Q: The target is an acyl carrier protein from Eubacteriales: MNDKLLEILDGTIGKQLTVNIAKIGEKDNLFDYGLDSIGFINVVIELEKQYDIFIDEDDLDLDTFNNIEHIRKYVQQKVDEKEL

The starting minibinder is: SDEELEALAERIVDEKLAEAKAEGRDVFAALNELFMASEEIAEEAVGGLSEEEKEKLEKALKKELLKRGLEAYREHPEEFERVLREKEAALANN

Predicted structure:
Amino acid sequence: MNDKLLEILDGTIGKQLTVNIAKIGEKDNLFDYGLDSIGFINVVIELEKQYDIFIDEDDLDLDTFNNIEHIRKYVQQKVDEKEL
Amino acid sequence: SDEELEALAERIVDEKLAEAKAEGRDVFAALNELFMASEEIAEEAVGGLSEEEKEKLEKALKKELLKRGLEAYREHPEEFERVLREKEAALANN
């Protein structure tokens, strides 16, 4: 799979998840599969590095960063805002 | 109200972090423990809340804990990097 977001997530938190990230549905809650707050912070840091974006603490909530679909949409929005 | 639940979440997190600091515990470990216990904390915090209100409080606690965790990283990134390295070493040994 040539999916940059999934590669970043797998490299960042894949070892702590209870299943292979490729088997997690995009709407599934990652915290149900073993993600903790340390892993979450590490995901935010890595997303900022890899996409060269800033993630505002005030944007953090379970509806934004609990699943792959919402993370993908948020990151795309931030990348689009940076390039305008 | 939602504002009252968010304020309550802030106070609970403040109190729990102050307790952890007084005990000499690492701030990131403390935040993670509180994050994992958020349902229990919300259940025990206030009597008389509806199930909907308890869910909102749990979400407010988790949001506050994640916010505090990112803030702590940005103030002391070297401490987070140490904690992360230790966690990764533990995973590699298992």

A: Every structure and outcome here is a computed prediction, with nothing measured in a lab.

Q: With N32->K, K62->R, L66->Y and Y73->F, how would the binder fare?

A: Far worse than the starting template, by prediction. Binder N32 hydrogen-bonds to target D36 and S37, whereas lysine keeps only a salt bridge to D36. Y66 adds target F31 and L62 to leucine's contacts, while R62 and F73 keep their predecessors' partners. Losing the short amide's hydrogen bonds may outweigh the extra packing.

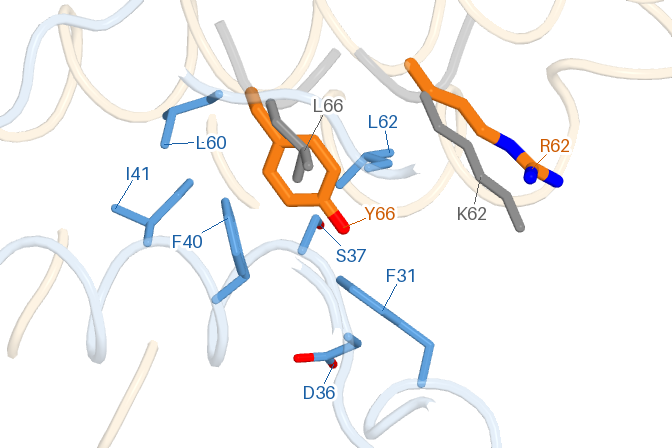
L66->Y and K62->R near target F31, S37, F40 and L62, with old side chains gray, new ones orange and target residues blue. The close-ups each come from a single predicted structure, whose polar contacts are dashed; the text counts only contacts that most of the models share.

Q: Is the L31->I, N32->H, F35->Y, L91->H mutant a weaker or stronger partner?

A: Weaker, the prediction says. H32 rests against target D36 without asparagine's hydrogen bonds, a plausible cause. Y35 meets target F31 and S37 just as phenylalanine does, and binder positions 31 and 91 remain peripheral.

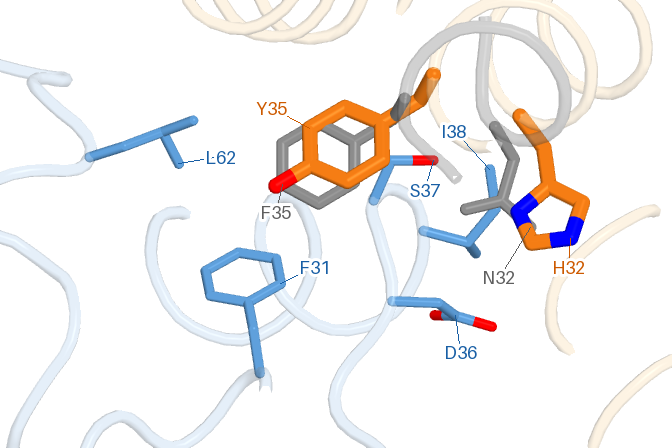
N32->H and F35->Y near target F31, D36 and S37.

Q: How do F35->Y, K63->R, L66->F and L70->F look for binding?

A: Poor; predicted binding deteriorates. Y35 holds its contacts, but R63 and F70 lose their packing against target L60, and F66 trades target S37 for L62. Binder N32 also loses its hydrogen bond to target D36. Rigid rings may fit this surface less well than leucines.

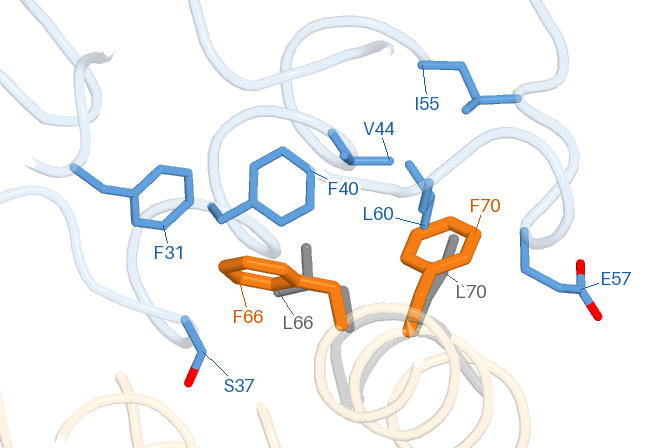
L70->F and L66->F near target F40, V44, E57 and L60.

Q: Does the K63->W, K67->Y, G69->L, K87->M mutant enhance binding?

A: No, it is expected to reduce it. Y67 forfeits a salt bridge to target D58, W63 leaves target L60, and M87 abandons lysine's links to target Q16, D36 and I38. L69 reaches target S37, I38 and I41, but binder N32 loses part of its hydrogen bonding. The added hydrophobic contact apparently cannot cover these losses.

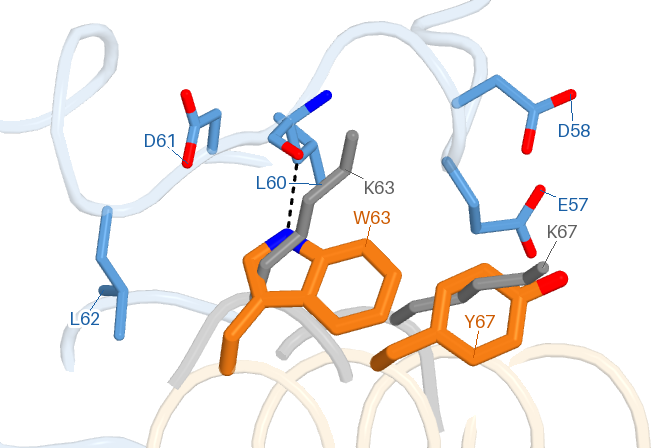
K63->W and K67->Y near target E57, D58, L60 and D61.

Q: How do you rate N32->L, E71->H, Y73->I and F80->Y?

A: Very harmful, most likely. L32 has no side-chain group for hydrogen bonding. Binder F80 covers target I38, I41, N42 and I45, whereas tyrosine hydrogen-bonds to N42 and lets go of I38 and I41. I73 gains target I41 and H71 removes a negative charge near target E57, seemingly too little compensation.

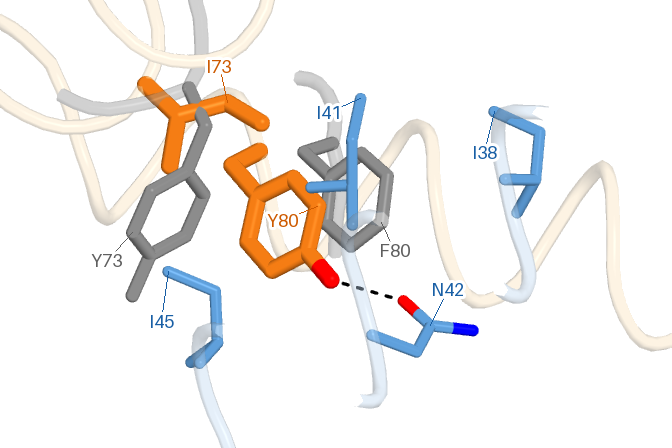
F80->Y and Y73->I near target I38, I41, N42 and I45.

Q: Do F35->N, K62->N, K63->H and F80->R disrupt association?

A: Yes, severely in the model. N35 swaps aromatic packing on target F31 for a hydrogen bond to S37, while N62 and H63 make little contact. R80 bridges to target E46 but approaches the like-charged K49 and leaves I38 and I41. These hydrophobic patches probably suit phenylalanine better than polar groups.

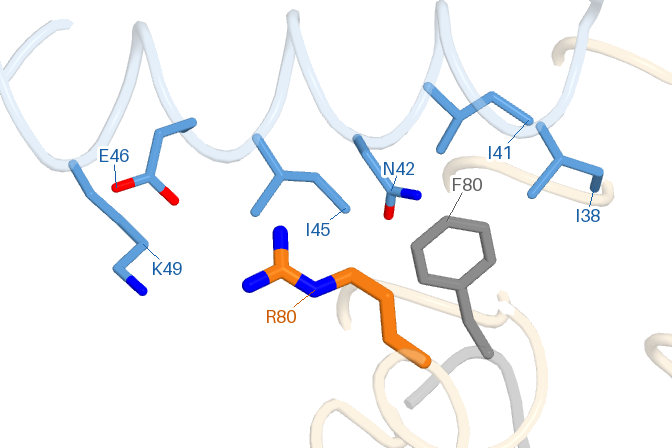
F80->R near target I38, I41, E46 and K49.

Q: How would F35->L, Y73->L, K87->R and E88->T fare against the template?

A: Likely far worse. No reliable bound arrangement emerges, so new contacts are unknown. The edits replace the rings lying on target F31 and I45 and the lysine paired with target D36, but none can be singled out.

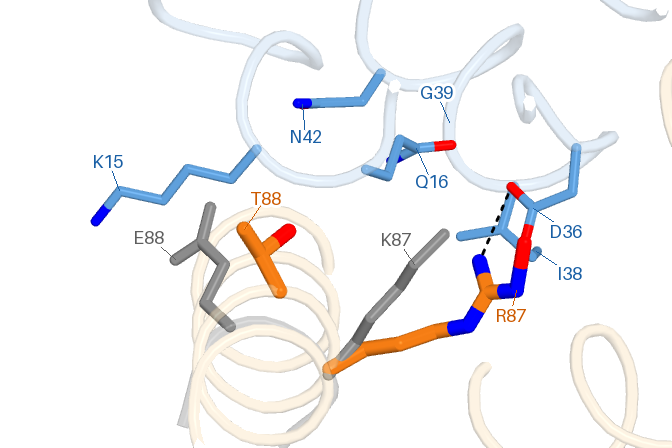
K87->R and E88->T near target Q16, D36, I38 and N42.

Q: Is the E4->A, K62->M, Y73->Q, L91->I mutant weaker or stronger?

A: Stronger, it appears, and it becomes the template. Q73 lies against target I41 as well as I45, and I91 settles on target K15 and Q16, which leucine scarcely reaches. M62 retains target L62, and A4 is outside the interface. The broader packing may explain the gain, though the edits share the credit.

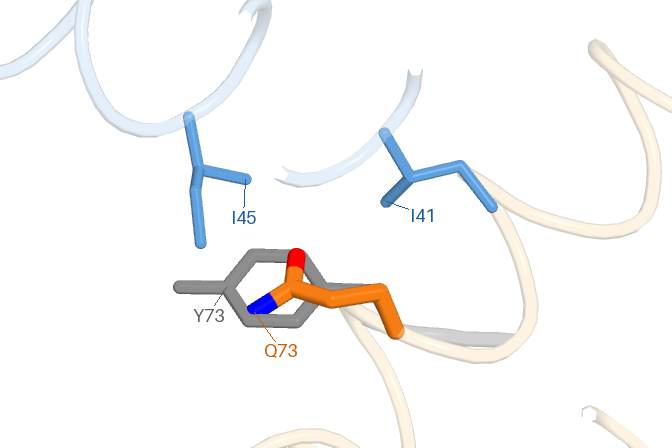
Y73->Q near target I41 and I45.

Q: How do F35->L, V83->I, L84->Y and K87->F look?

A: Very poor; modelled binding falls sharply. F87 still touches target Q16, D36 and I38, but without lysine's hydrogen bond and salt bridge, perhaps a costly loss beside an aspartate. Y84 adds hydrogen bonds to target N42 and the T12 backbone. L35 keeps the same partners with a smaller surface, and I83 stays marginal.

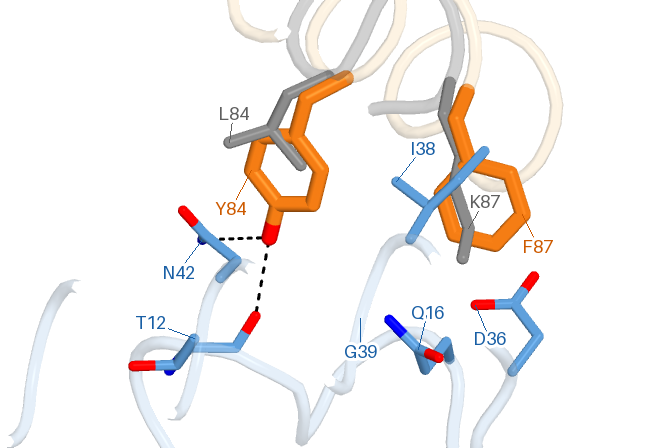
K87->F and L84->Y near target T12, Q16, D36 and N42.

Q: Does the N32->E, E71->G, R74->P, L84->N mutant enhance binding?

A: No, predicted binding drops steeply, with no dependable placement on the target. E32 would put an acid beside target D36. Binder R74 gives up its salt bridges to target E48 and E57, and glycine and proline could destabilize the third helix.

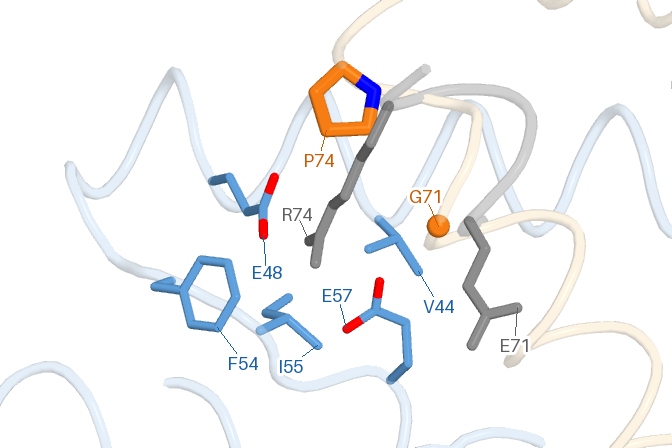
R74->P and E71->G, overlaid on the earlier design's pose near target E48, F54 and E57.

Q: What is your rating of F35->A, M62->V, L84->P and K87->Q?

A: Strongly harmful, most likely; the model again cannot settle on a complex. Alanine removes the ring covering target F31, valine shortens the reach toward target L62, and glutamine drops the charge facing target D36. Proline may also distort the fourth helix.

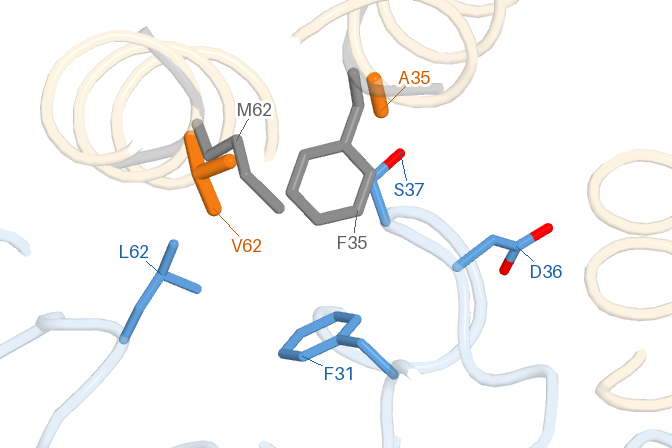
F35->A and M62->V, overlaid on the earlier design's pose near target F31, S37 and L62.

Q: Do L31->I, M36->L, E71->K and E81->A disrupt association?

A: No, association is predicted to improve, making this the template. Binder E71 sits close to target E57, so lysine plausibly relieves repulsion, even without a salt bridge. L36 loosens from target D36, I31 still only grazes target S37, and A81 makes no lasting contact. The charge reversal is not tested alone.

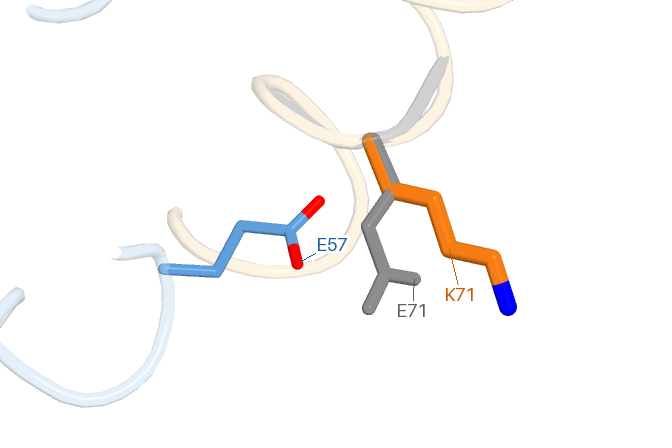
E71->K near target E57.

Q: How would the binder fare carrying I31->S, K63->Y, L70->K and F80->W?

A: Likely worse than the template. K70 keeps leucine's partners and adds a salt bridge to target E48, while Y63 hydrogen-bonds to the target D58 backbone. W80 retains phenylalanine's contacts and S31 remains peripheral. The contacts don't explain the decline, though a charge beside target V44 and L60 could be unfavorable.

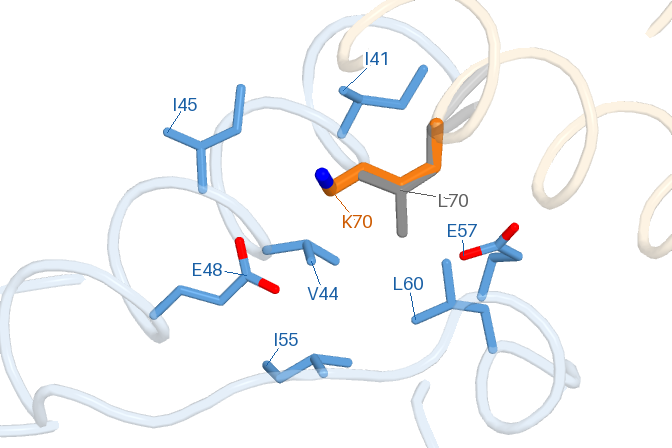
L70->K near target V44, E48, E57 and L60.

Q: Is the F28->S, L36->A, L66->M, L84->K mutant a weaker or stronger partner?

A: Much weaker, by prediction. M66 adds target I41, but K84 loses leucine's packing on target N42, and S28 and A36 fall out of contact. Binder N32 loses its hydrogen bonds to target D36 and the S37 backbone, suggesting that its surroundings help position it.

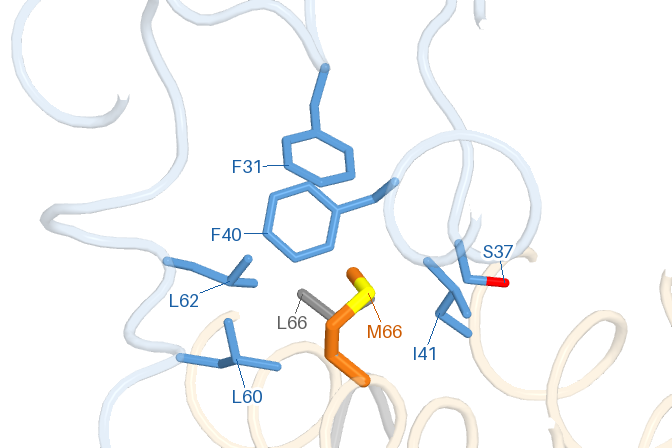
L66->M near target S37, F40 and I41.

Q: How do L36->A, M62->L, L84->F and E88->Q look?

A: Poor; computed binding declines. F84 adds target I38 to N42, L62 keeps methionine's contact, Q88 only brushes the target, and A36 withdraws. Binder K87 loses its hydrogen bond to target Q16, and binder F35 leaves target D36. The larger ring may shift its neighbors, though the cause is uncertain.

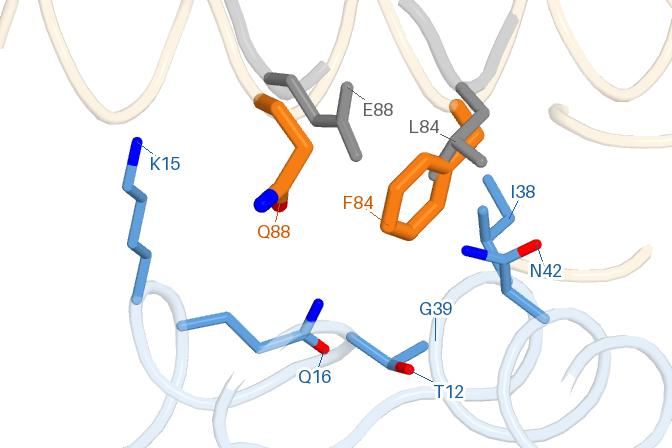
L84->F and E88->Q near target Q16, I38 and N42.

Q: Does the R74->I, E75->K, K87->H, E88->Q mutant enhance binding?

A: Yes, in the model, and it becomes the template. H87 hydrogen-bonds to target D36 and packs on I38, replacing lysine's salt bridge and its link to Q16. I74 surrenders arginine's contacts with target E48, F54 and I55, and binder K67 loses its bridge to target D58. In exchange, binder K63 pairs with target D63 and binder L66 reaches target F31. K75 and Q88 make little or no contact, but removing two glutamates may suit this acidic target.

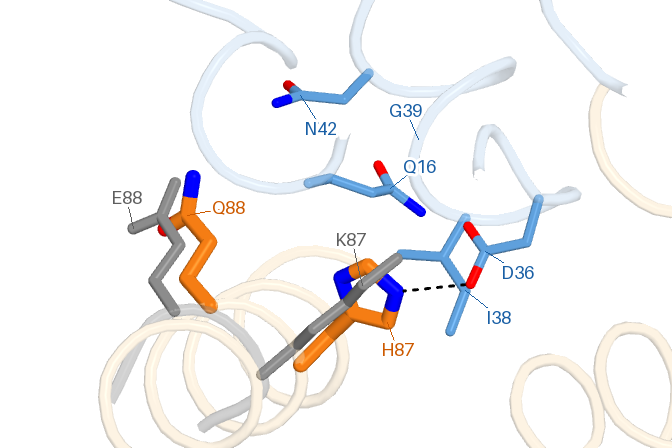
K87->H and E88->Q near target D36, I38 and N42.

Q: How do you rate N32->E, F35->K, F80->M and Q88->N?

A: Very harmful, most likely, with no trustworthy bound structure. Glutamate would face target D36, lysine would bring a charge to target F31, and methionine replaces the ring spanning the target's isoleucines. Position 88 has little contact to lose.

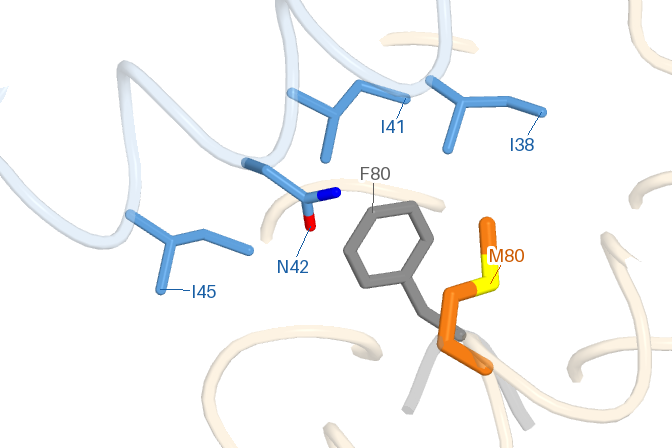
F80->M near target I38, I41, N42 and I45.

Q: Which design is best overall?

A: The template from R74->I, E75->K, K87->H and E88->Q, which also carries E4->A, K62->M, Y73->Q, L91->I, L31->I, M36->L, E71->K and E81->A. It is predicted to bind far better than the start, with a confidently modelled interface: SDEALEALAERIVDEKLAEAKAEGRDVFAAINELFLASEEIAEEAVGGLSEEEKEKLEKALMKELLKRGLKAQIKHPEEFARVLREHQAAIANN

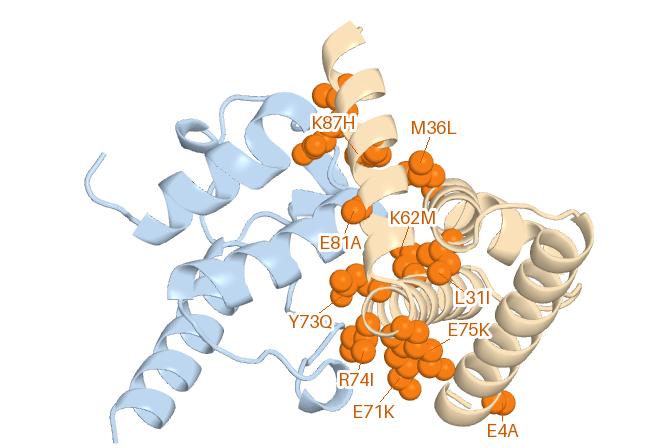
The final complex, with the target pale blue, the binder pale orange and side chains that differ from the start as orange spheres.

Q: What does this target want from a binder?

A: The predictions favor a short amide at binder position 32, hydrogen-bonding to target D36 and S37, and phenylalanines at 35 and 80, covering target F31 and the I38, I41 and I45 patch. Leucines suit 66 and 70, against target F40 and V44, and 84, against target N42. Every mutant altering one of these six fares worse, although edits always come in groups.

Around that core, the favored design has Q73 on target I41 and I45, H87 hydrogen-bonding to target D36, I91 on target K15 and Q16, and K63 paired with target D63. The predictions argue against acids facing target D36 or E57, prolines within helices, and charges or extra bulk in the hydrophobic core, even when they bring a new salt bridge or hydrogen bond.